# Sequence changes in an antibody Fv modelled against 6-carboxy-5,6,7,8-tetrahydropterin synthase

## The starting design

The starting design was an antibody Fv modelled against 6-carboxy-5,6,7,8-tetrahydropterin synthase. All structures and outcomes described here were computed, and no affinity was measured.

Target sequence: MAKYALGVNTDFTAKHYLAGGDFGPEGEPHAHDYRVEVVLEGDRLDEHGFLVDIVRVKAELGELVDRYRDNMLNDLPEFAGTSTGCEIFSRVVAEALRERLGLAGISRLRVKIWESAEAWAETRLDISPE

Starting design: VH: EVQLQESGPSLVKPSQTLSLTCSVTGDSITEHSWSWIRKFPGNKLEYMGYIGEKGNTKYHPSLKSRISITRDTSKNQYYLQLNSVTTEDTATYYCARGLLDYWGQGTSVTVSS VL: DIVLTQSPATLSVTPGDSVSLSCRASQSISKYLHWYQQKSHESPRLLIKYATKLDSGIPSRFSGSGSGTDFTLSINSVETEDFGMYFCQQFYSYPLTFGGGTKLEIK

This is the structural model for those sequences.
């Protein structure tokens, strides 16, 4: 269990459809009001007492959200060929943030995507040193 | 470790169908999208299309009428078919994973009489 | 289609020199750009992800910068193993497209 965690979240609307099967209405384009929640975990703080630069985290998440907002997720290359369900969406966001953020001192990245007030999926990435 | 290997004929006659196989080890083809890319003489690279995790496909618009990408999940392989080839389809063909983080070694294909 | 224009086409240098390679996109692609190295008769090797992130196992003398339309790959103190072709590739939208390449060659 990491000693410290920092979380940010934001809301946005995007469109998708479930692909690669017979999903009835979910197989047709539709929109959700998504919430994305990002949590970074670690044991070490920097010389100023911060786990991570929260301004940087908010900026990077904001750029991803700007790409998704009001767009068809299925058309974006990072979703190539996926069903674009919440589990997949949380994975895509987690992998993108892993590549975009400096994660020194971070042991775990968690991304939760709410597709509604009641339902969410989460991806957890362990950040290995080396 | 993820490895991709292309195989197929090195010579194809004009108007025939080019058929290539990509064999994947170290990963399941049902967990990513898988692409075909070709490099023409002169080093120009062209993205040809992909087959997705659920077997759905997307093709470059210029190739849409003659390209087919399929897969066999039991063999962990996916395939390229390019119909009605001409000498302009002479290239090195690569398979690659996802957003192109892993590539095969490439296979040289010449289209000639 | 998003056009990526790489310059220069050829760059002749002596080992130990530091160099910068340019890739310019025809529209903003944010940070959705990869850099690859390809040596003769080898597959492309991913160097830089998302314009600036060094891929695992790539020497720290490589770095990437830029966002939007202008991107730079820098090699600090070129080594003999670095000679070859370098490509940028955008994954902002389909079709995925590649730059024309820069050949880094020994002077």
């Amino acid at each position: 269990m990491a000693k410290y965690a920092l979380g940010v979240n934001t809301d946005f609307t995007a469109k998708h459809y479930l692909a690669g099967g017979d999903f009835g209405p979910e197989g047709e384009p539709h929109a959700h009001d998504y919430r994305v929640e990002v949590v970074l975990e670690g044991d070490r703080l920097d010389e100023h007492g911060f786990l991570v630069d929260i301004v940087r985290v908010k900026a990077e998440l904001g750029e991803l959200v700007d790409r998704y907002r009001d767009n068809m997720l299925n058309d974006l290359p990072e979703f190539a060929g996926t069903s674009t369900g919440c589990e997949i969406f949380s994975r895509v966001v987690a992998e993108a943030l892993r590549e975009r953020l400096g994660l020194a001192g971070i042991s775990r990245l968690r991304v939760k995507i709410w597709e509604s007030a009641e339902a969410w999926a989460e991806t957890r990435l362990d950040i290995s040193p080396e | 470790e993820v490895q991709l290997q292309e195989s197929g004929p090195s010579l194809v006659k004009p108007s025939q169908t080019l058929s290539l196989t990509c064999s994947v080890t170290g990963d399941s083809i049902t967990e990513h999208s898988w692409s075909w890319i070709r490099k023409f003489p002169g080093n120009k690279l062209e993205y040809m299309g992909y087959i997705g995790e659920k077997g759905n496909t997307k093709y470059h618009p210029s190739l849409k009428s003659r390209i087919s990408i399929t897969r066999d999940t039991s063999k962990n392989q996916y395939y390229l078919q390019l119909n009605s080839v001409t000498t302009e389809d002479t290239a090195t063909y690569y398979c690659a994973r996802g957003l192109l983080d892993y590539w095969g070694q490439g296979t040289s294909v010449t289209v000639s009489s | 289609d998003i056009v990526l224009t790489q310059s220069p086409a050829t760059l002749s240098v002596t080992p130990g020199d530091s160099v910068s390679l340019s890739c310019r996109a025809s529209q903003s692609i944010s940070k959705y750009l990869h850099w690859y190295q390809q040596k003769s008769h080898e597959s492309p090797r991913l160097l830089i992800k998302y314009a600036t992130k060094l891929d695992s196992g790539i020497p720290s003398r490589f770095s990437g910068s830029g966002s939007g339309t202008d991107f730079t790959l820098s090699i600090n103190s070129v080594e003999t193993e670095d000679f070859g072709m370098y490509f940028c590739q955008q994954f902002y939208s389909y079709p995925l497209t590649f730059g024309g390449g820069t050949k880094l060659e020994i002077k």

Residues are numbered sequentially along each chain, without an antibody numbering scheme.

The heavy chain lay mainly against a target loop. Heavy-chain S33, Y50, E53 and N56 gathered around target A80 and G81, with E53 also forming a salt bridge to target R91. Heavy-chain L99 and light-chain Y94 and L96 met target P77. The rest of the light-chain interface faced helices: Y32 and Y92 at target R67, K31 at target E60, and K49, Y50 and K53 around target E99.

Each trial was made from, and compared with, the best design up to that point, called the parent sequence.

## CDR-H2 and the light-chain loops

Trial 1 combined heavy-chain N56->I / light-chain Y94->L. Predicted binding to the target improved. Heavy-chain N56 had touched only target G81, whereas isoleucine also reached A19 and G20. These small residues leave the backbone exposed, plausibly offering a surface for a branched hydrophobic side chain. Light-chain L94 kept the tyrosine's contact with target P77, while heavy-chain S33 and K54 lost theirs with target A80 and G20, respectively. Both changes were carried forward, although their contributions could not be separated.

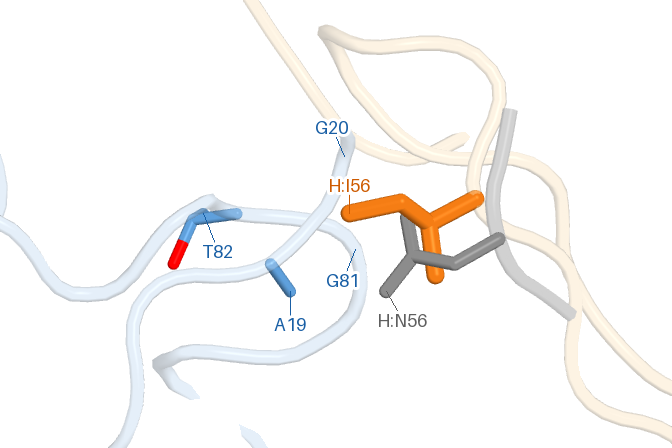
Heavy-chain N56->I beside target A19, G20, G81 and T82, with the old side chain gray, the new one orange and target residues blue. In every panel, a dashed line is a polar contact in that particular model; the discussion ignores those that don't recur across predictions.

Trial 2, heavy-chain K54->L / light-chain K53->R / L94->Y, seemed not to matter for predicted binding. Heavy-chain K54 had only grazed target G81; L54 made a backbone hydrogen bond to it and rested against T82 and S83. However, heavy-chain E53 lost its own bond to target G81, and I56 lost G20. Light-chain R53 exchanged a salt bridge with target E99 for a hydrogen bond to its backbone, and Y94 still met P77. Gains and losses may have cancelled, and the parent sequence was retained.

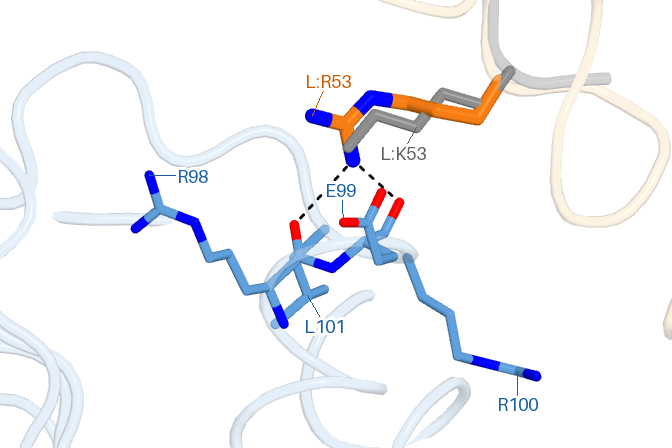
Light-chain K53->R beside target R98, E99, R100 and L101.

Trial 3 tested heavy-chain E53->L / light-chain Y92->W. Per the model, binding moved neither up nor down. Heavy-chain L53 kept the backbone bond to target G81 but, being uncharged, gave up the salt bridge to R91. Light-chain W92 kept its backbone bond to target R67 and added side-chain contact, as suits a broad aromatic ring beside arginine. One effect may have offset the other, and neither change was adopted.

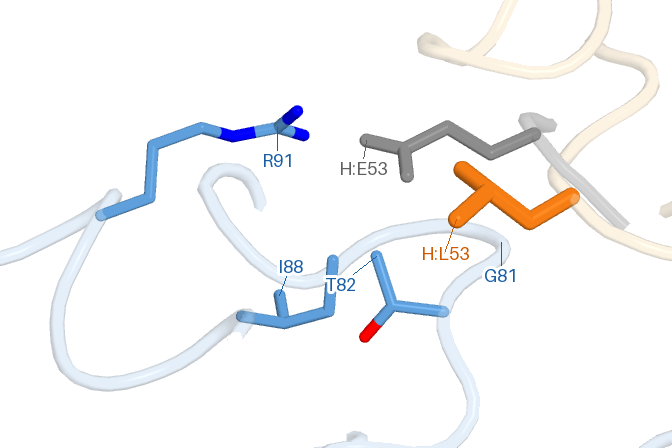
Heavy-chain E53->L beside target G81, T82, I88 and R91.

Trial 4 paired heavy-chain K54->S / light-chain Y92->W. Binding was predicted to improve. Heavy-chain S54 hydrogen-bonded to the backbone of target G81 through both its main chain and its hydroxyl, where lysine had made little contact, although I56 lost touch with G81. Light-chain W92 again lay against target R67, this time with heavy-chain E53 intact. Either change could have contributed, and the pair entered the parent sequence.

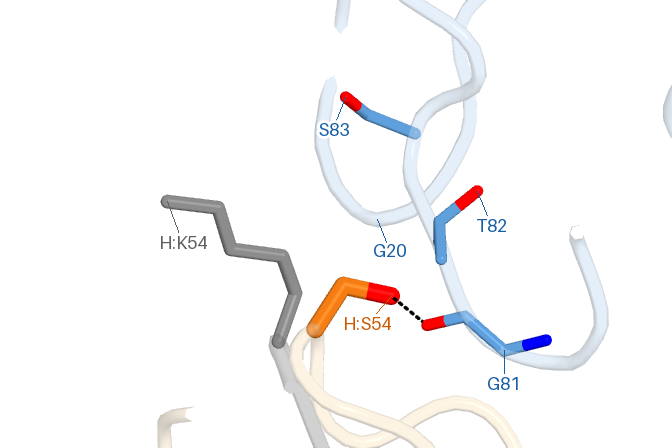
Heavy-chain K54->S beside target G20, G81, T82 and S83.

## The helix-facing surface and its heavy-chain neighbours

Trial 5, heavy-chain Y50->I / S54->T / light-chain K49->H, appeared to make little difference to predicted binding. Heavy-chain I50 kept target A80 but lost the tyrosine's contact and hydrogen bond with G81, and T54 found no stable partner. Light-chain H49, a framework residue, replaced the salt bridge to target E99 with a hydrogen bond. Also lost were the links from heavy-chain E53 to target G81, heavy-chain L99 to E78 and light-chain K31 to E60. Heavy-chain I56 spread onto target G81, T82 and S83, perhaps compensating. The parent sequence stood.

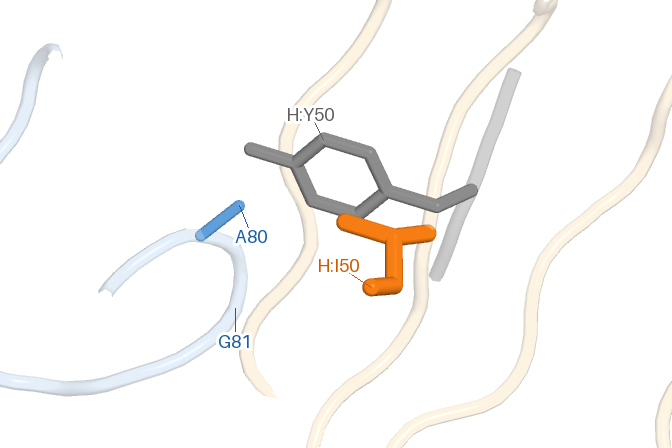
Heavy-chain Y50->I beside target A80 and G81.

Trial 6 introduced heavy-chain H32->D / light-chain K53->R / W92->Y. Modelled binding moved downward. Heavy-chain position 32 had no lasting target contact in either form. Light-chain R53 touched target E99 and bonded to its backbone, but lacked the lysine's salt bridge and brought positive charge near target R56. Light-chain Y92 gave up the side-chain contact with target R67, and Y50 lost R100. Charge repulsion and the smaller ring were both plausible causes, and the changes were dropped.

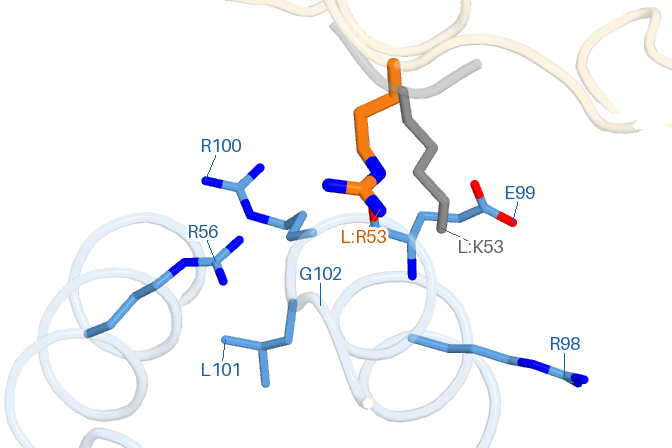
Light-chain K53->R beside target R56, R98, E99, R100, L101 and G102.

Trial 7 combined heavy-chain G52->L / light-chain K31->R. Predicted binding was greatly reduced, and the model could not place the Fv reliably. In the parent sequence, which was kept, heavy-chain G52 had skimmed target A80 and G81, where a leucine might not fit. Light-chain K31 had formed salt bridges with target E60 and E63 while lying near R56 and R100, a mixed-charge setting that arginine might fit differently. Without a dependable structure, neither explanation could be checked.

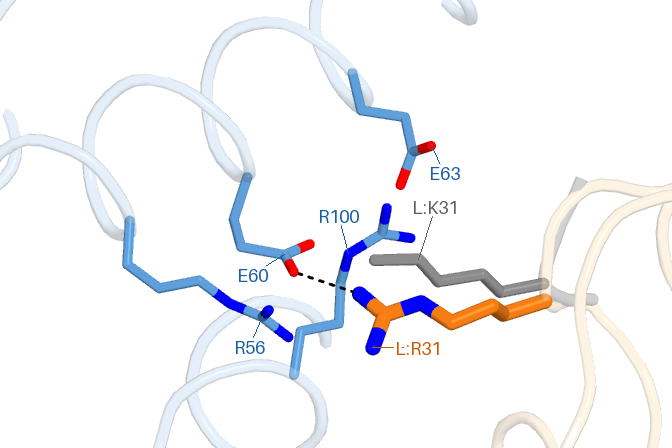
Light-chain K31->R beside target R56, E60, E63 and R100.

Trial 8, light-chain K49->A / S93->G, seemed to hurt predicted binding and was not retained. Light-chain K49 had lain along target E99 and paired with its charge, whereas alanine hardly reached it. Light-chain position 93 remained marginal to target P77, though glycine may have loosened CDR-L3. Losing the E99 interaction was the more visible explanation, consistent with the tolerance in trial 5 of a histidine that still bonded there.

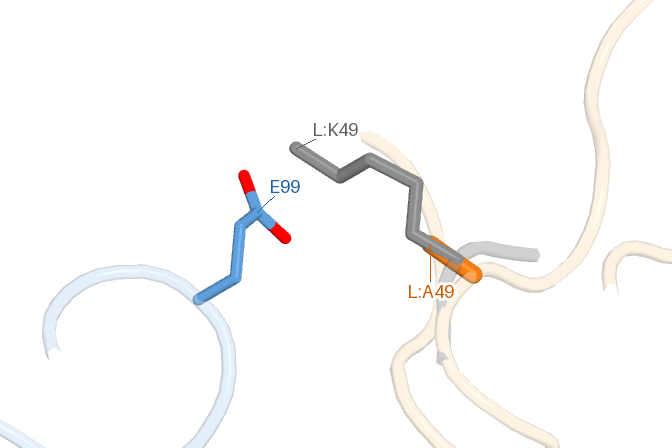
Light-chain K49->A beside target E99.

Trial 9 tested heavy-chain I56->V / light-chain F91->G. Relative to the parent sequence, computed binding fell, so both were discarded. The shorter heavy-chain V56 kept target A19 but lost G20. Light-chain position 91 only brushed target R67 and P77 before and after, but removing its ring may have deprived neighbouring residues of support. Light-chain K49 and Y50 lost close contact with target E99 and R100, respectively. New hydrogen bonds from light-chain Y32 to target R67 and K53 to the E99 backbone evidently did not compensate.

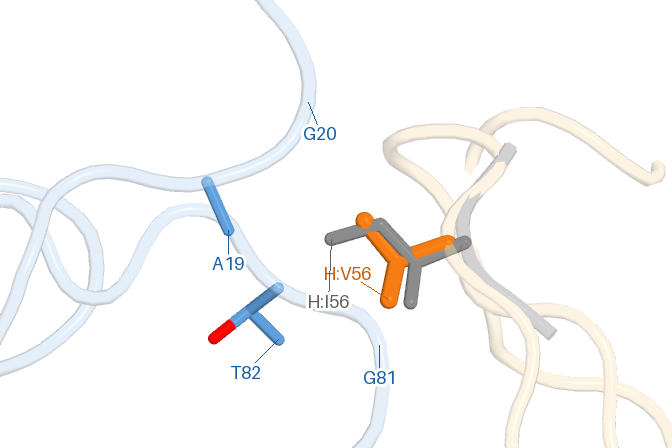
Heavy-chain I56->V beside target A19, G20, G81 and T82.

## CDR-H2 and the surrounding loops

Trial 10 made heavy-chain Y50->L / S54->N / light-chain Y32->F. Predicted binding to the target improved. Heavy-chain N54 kept the main-chain bond to target G81, lay against T82 and S83, and hydrogen-bonded to the S83 backbone, a natural role for an amide. Heavy-chain L50 kept target A80 but released G81. As in trial 5, removing this tyrosine coincided with heavy-chain I56 reaching target G81 and T82, suggesting that the loops had settled differently. Heavy-chain K58 also gained a bond to the target N74 backbone.

Light-chain F32 stayed against target R67 but lost the tyrosine's hydrogen bond to R100, and light-chain K53 lost its salt bridge to E99. All three changes were carried forward, with no single one shown to be responsible.

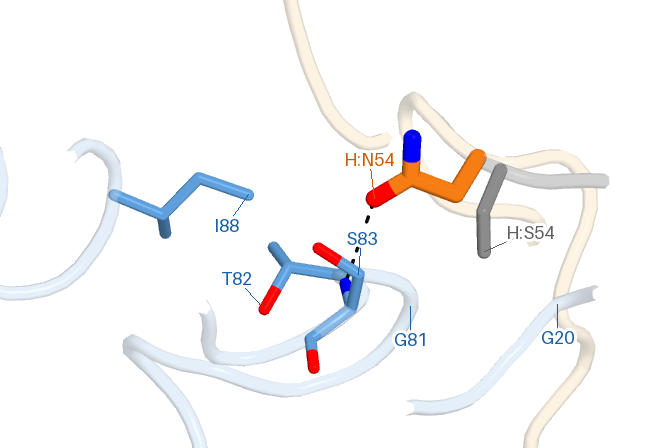
Heavy-chain S54->N beside target G20, G81, T82, S83 and I88.

Trial 11, heavy-chain G52->V / L99->H, appeared to hurt predicted binding severely and was rejected. No credible binding mode emerged. Valine added bulk where heavy-chain G52 had passed close to target A80 and G81. Histidine put a polar ring in place of the CDR-H3 leucine that had covered target P77 and E78. Either could have disrupted the fit.

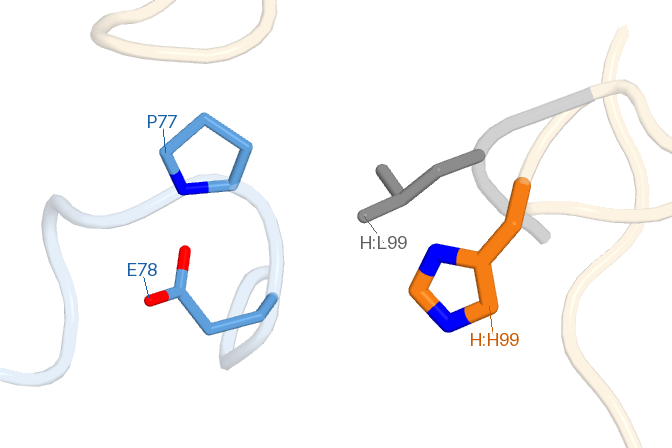
Heavy-chain L99->H beside target P77 and E78.

Trial 12 paired heavy-chain G52->T / light-chain Y50->R. Per the model, binding moved sharply downward, again without a trustworthy placement, and the parent sequence remained. Light-chain Y50 had rested on target E99 and R100, and arginine there might have been repelled by R100. Every replacement of heavy-chain G52 had now accompanied a large loss, suggesting a need for glycine's small size or backbone freedom, although none was tested alone.

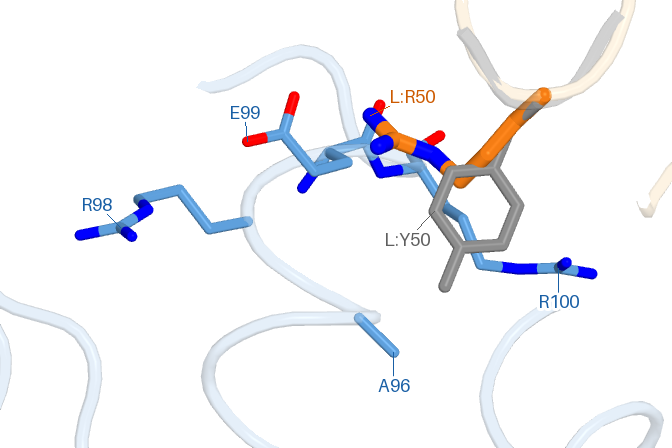
Light-chain Y50->R beside target A96, R98, E99 and R100, with the variant laid onto the parent sequence's pose.

Trial 13 combined heavy-chain G55->S / light-chain F91->I / L94->T. Predicted binding was greatly reduced, and none was kept. Heavy-chain S55 lost the glycine's faint contact with target G81, N54 lost its G81 backbone bond, and both E53 and N54 left T82. Light-chain I91 gained a backbone bond to target R67, and T94 still met P77. Heavy-chain I56 gained target S83, while K58 gained A80 and a salt bridge to D75. These mixed shifts did not readily explain so large a drop. Distortion of CDR-H2 or, as in trial 9, loss of the light-chain F91 ring may have contributed.

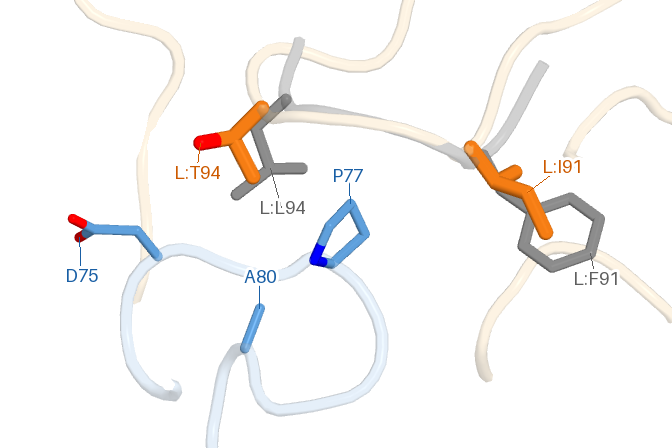
Light-chain L94->T / F91->I beside target D75, P77 and A80.

Trial 14, heavy-chain G55->L / K58->Y, seemed not to matter for predicted binding, leaving the parent sequence in place. Heavy-chain L55 grazed target G81 much as glycine had, so glycine was apparently not essential there. Heavy-chain Y58 lost the lysine's bond to the target N74 backbone and found no replacement, while light-chain K53 regained its salt bridge to target E99.

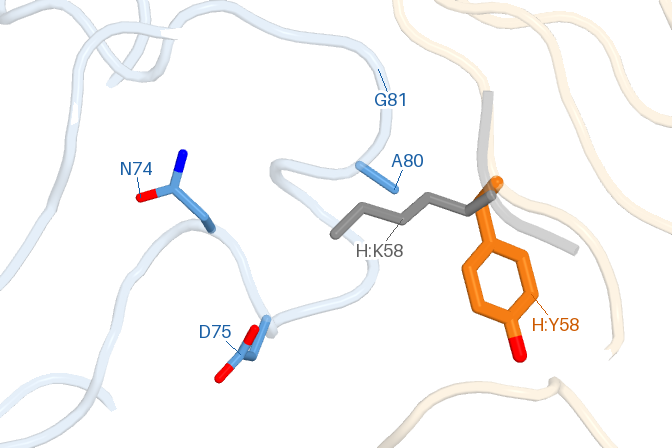
Heavy-chain K58->Y beside target N74, D75, A80 and G81.

## The interface as a whole

The best design came from trial 10. Relative to the start, it carried heavy-chain Y50->L / K54->N / N56->I and light-chain Y32->F / Y92->W / Y94->L. It was predicted to bind far better than the starting design, and its interface was modelled with confidence.

Final design: VH: EVQLQESGPSLVKPSQTLSLTCSVTGDSITEHSWSWIRKFPGNKLEYMGLIGENGITKYHPSLKSRISITRDTSKNQYYLQLNSVTTEDTATYYCARGLLDYWGQGTSVTVSS VL: DIVLTQSPATLSVTPGDSVSLSCRASQSISKFLHWYQQKSHESPRLLIKYATKLDSGIPSRFSGSGSGTDFTLSINSVETEDFGMYFCQQFWSLPLTFGGGTKLEIK

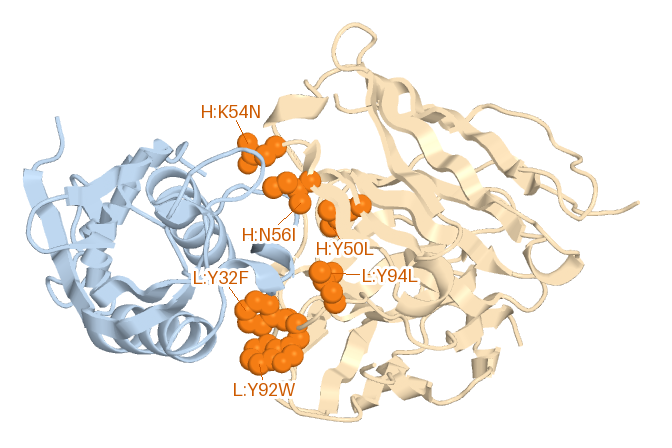
The whole final complex, with the target pale blue, the binder pale orange and side chains that differ from the start as orange spheres.

Because changes were always made in groups, the preferences remained inferences. Along the target loop from A80 to S83, the predictions favored a close-fitting CDR-H2. Its heavy-chain residues were leucine at 50, glycine at 52, glutamate at 53 to pair with target R91, a compact hydrogen-bonding residue such as asparagine at 54, and isoleucine at 56 to reach target A19 and G20. Leucines at heavy-chain 99 and light-chain 94 and 96 suited target P77. On the helices, the predictions favored aromatic light-chain F32 and W92 against target R67, with light-chain K49 and Y50 at target E99 and R100.

The predictions argued most strongly against adding a side chain at heavy-chain 52. They also disfavored designs that removed the light-chain F91 ring, shortened light-chain K49 or heavy-chain I56, or placed light-chain arginines near the positive charges of target R56 and R100.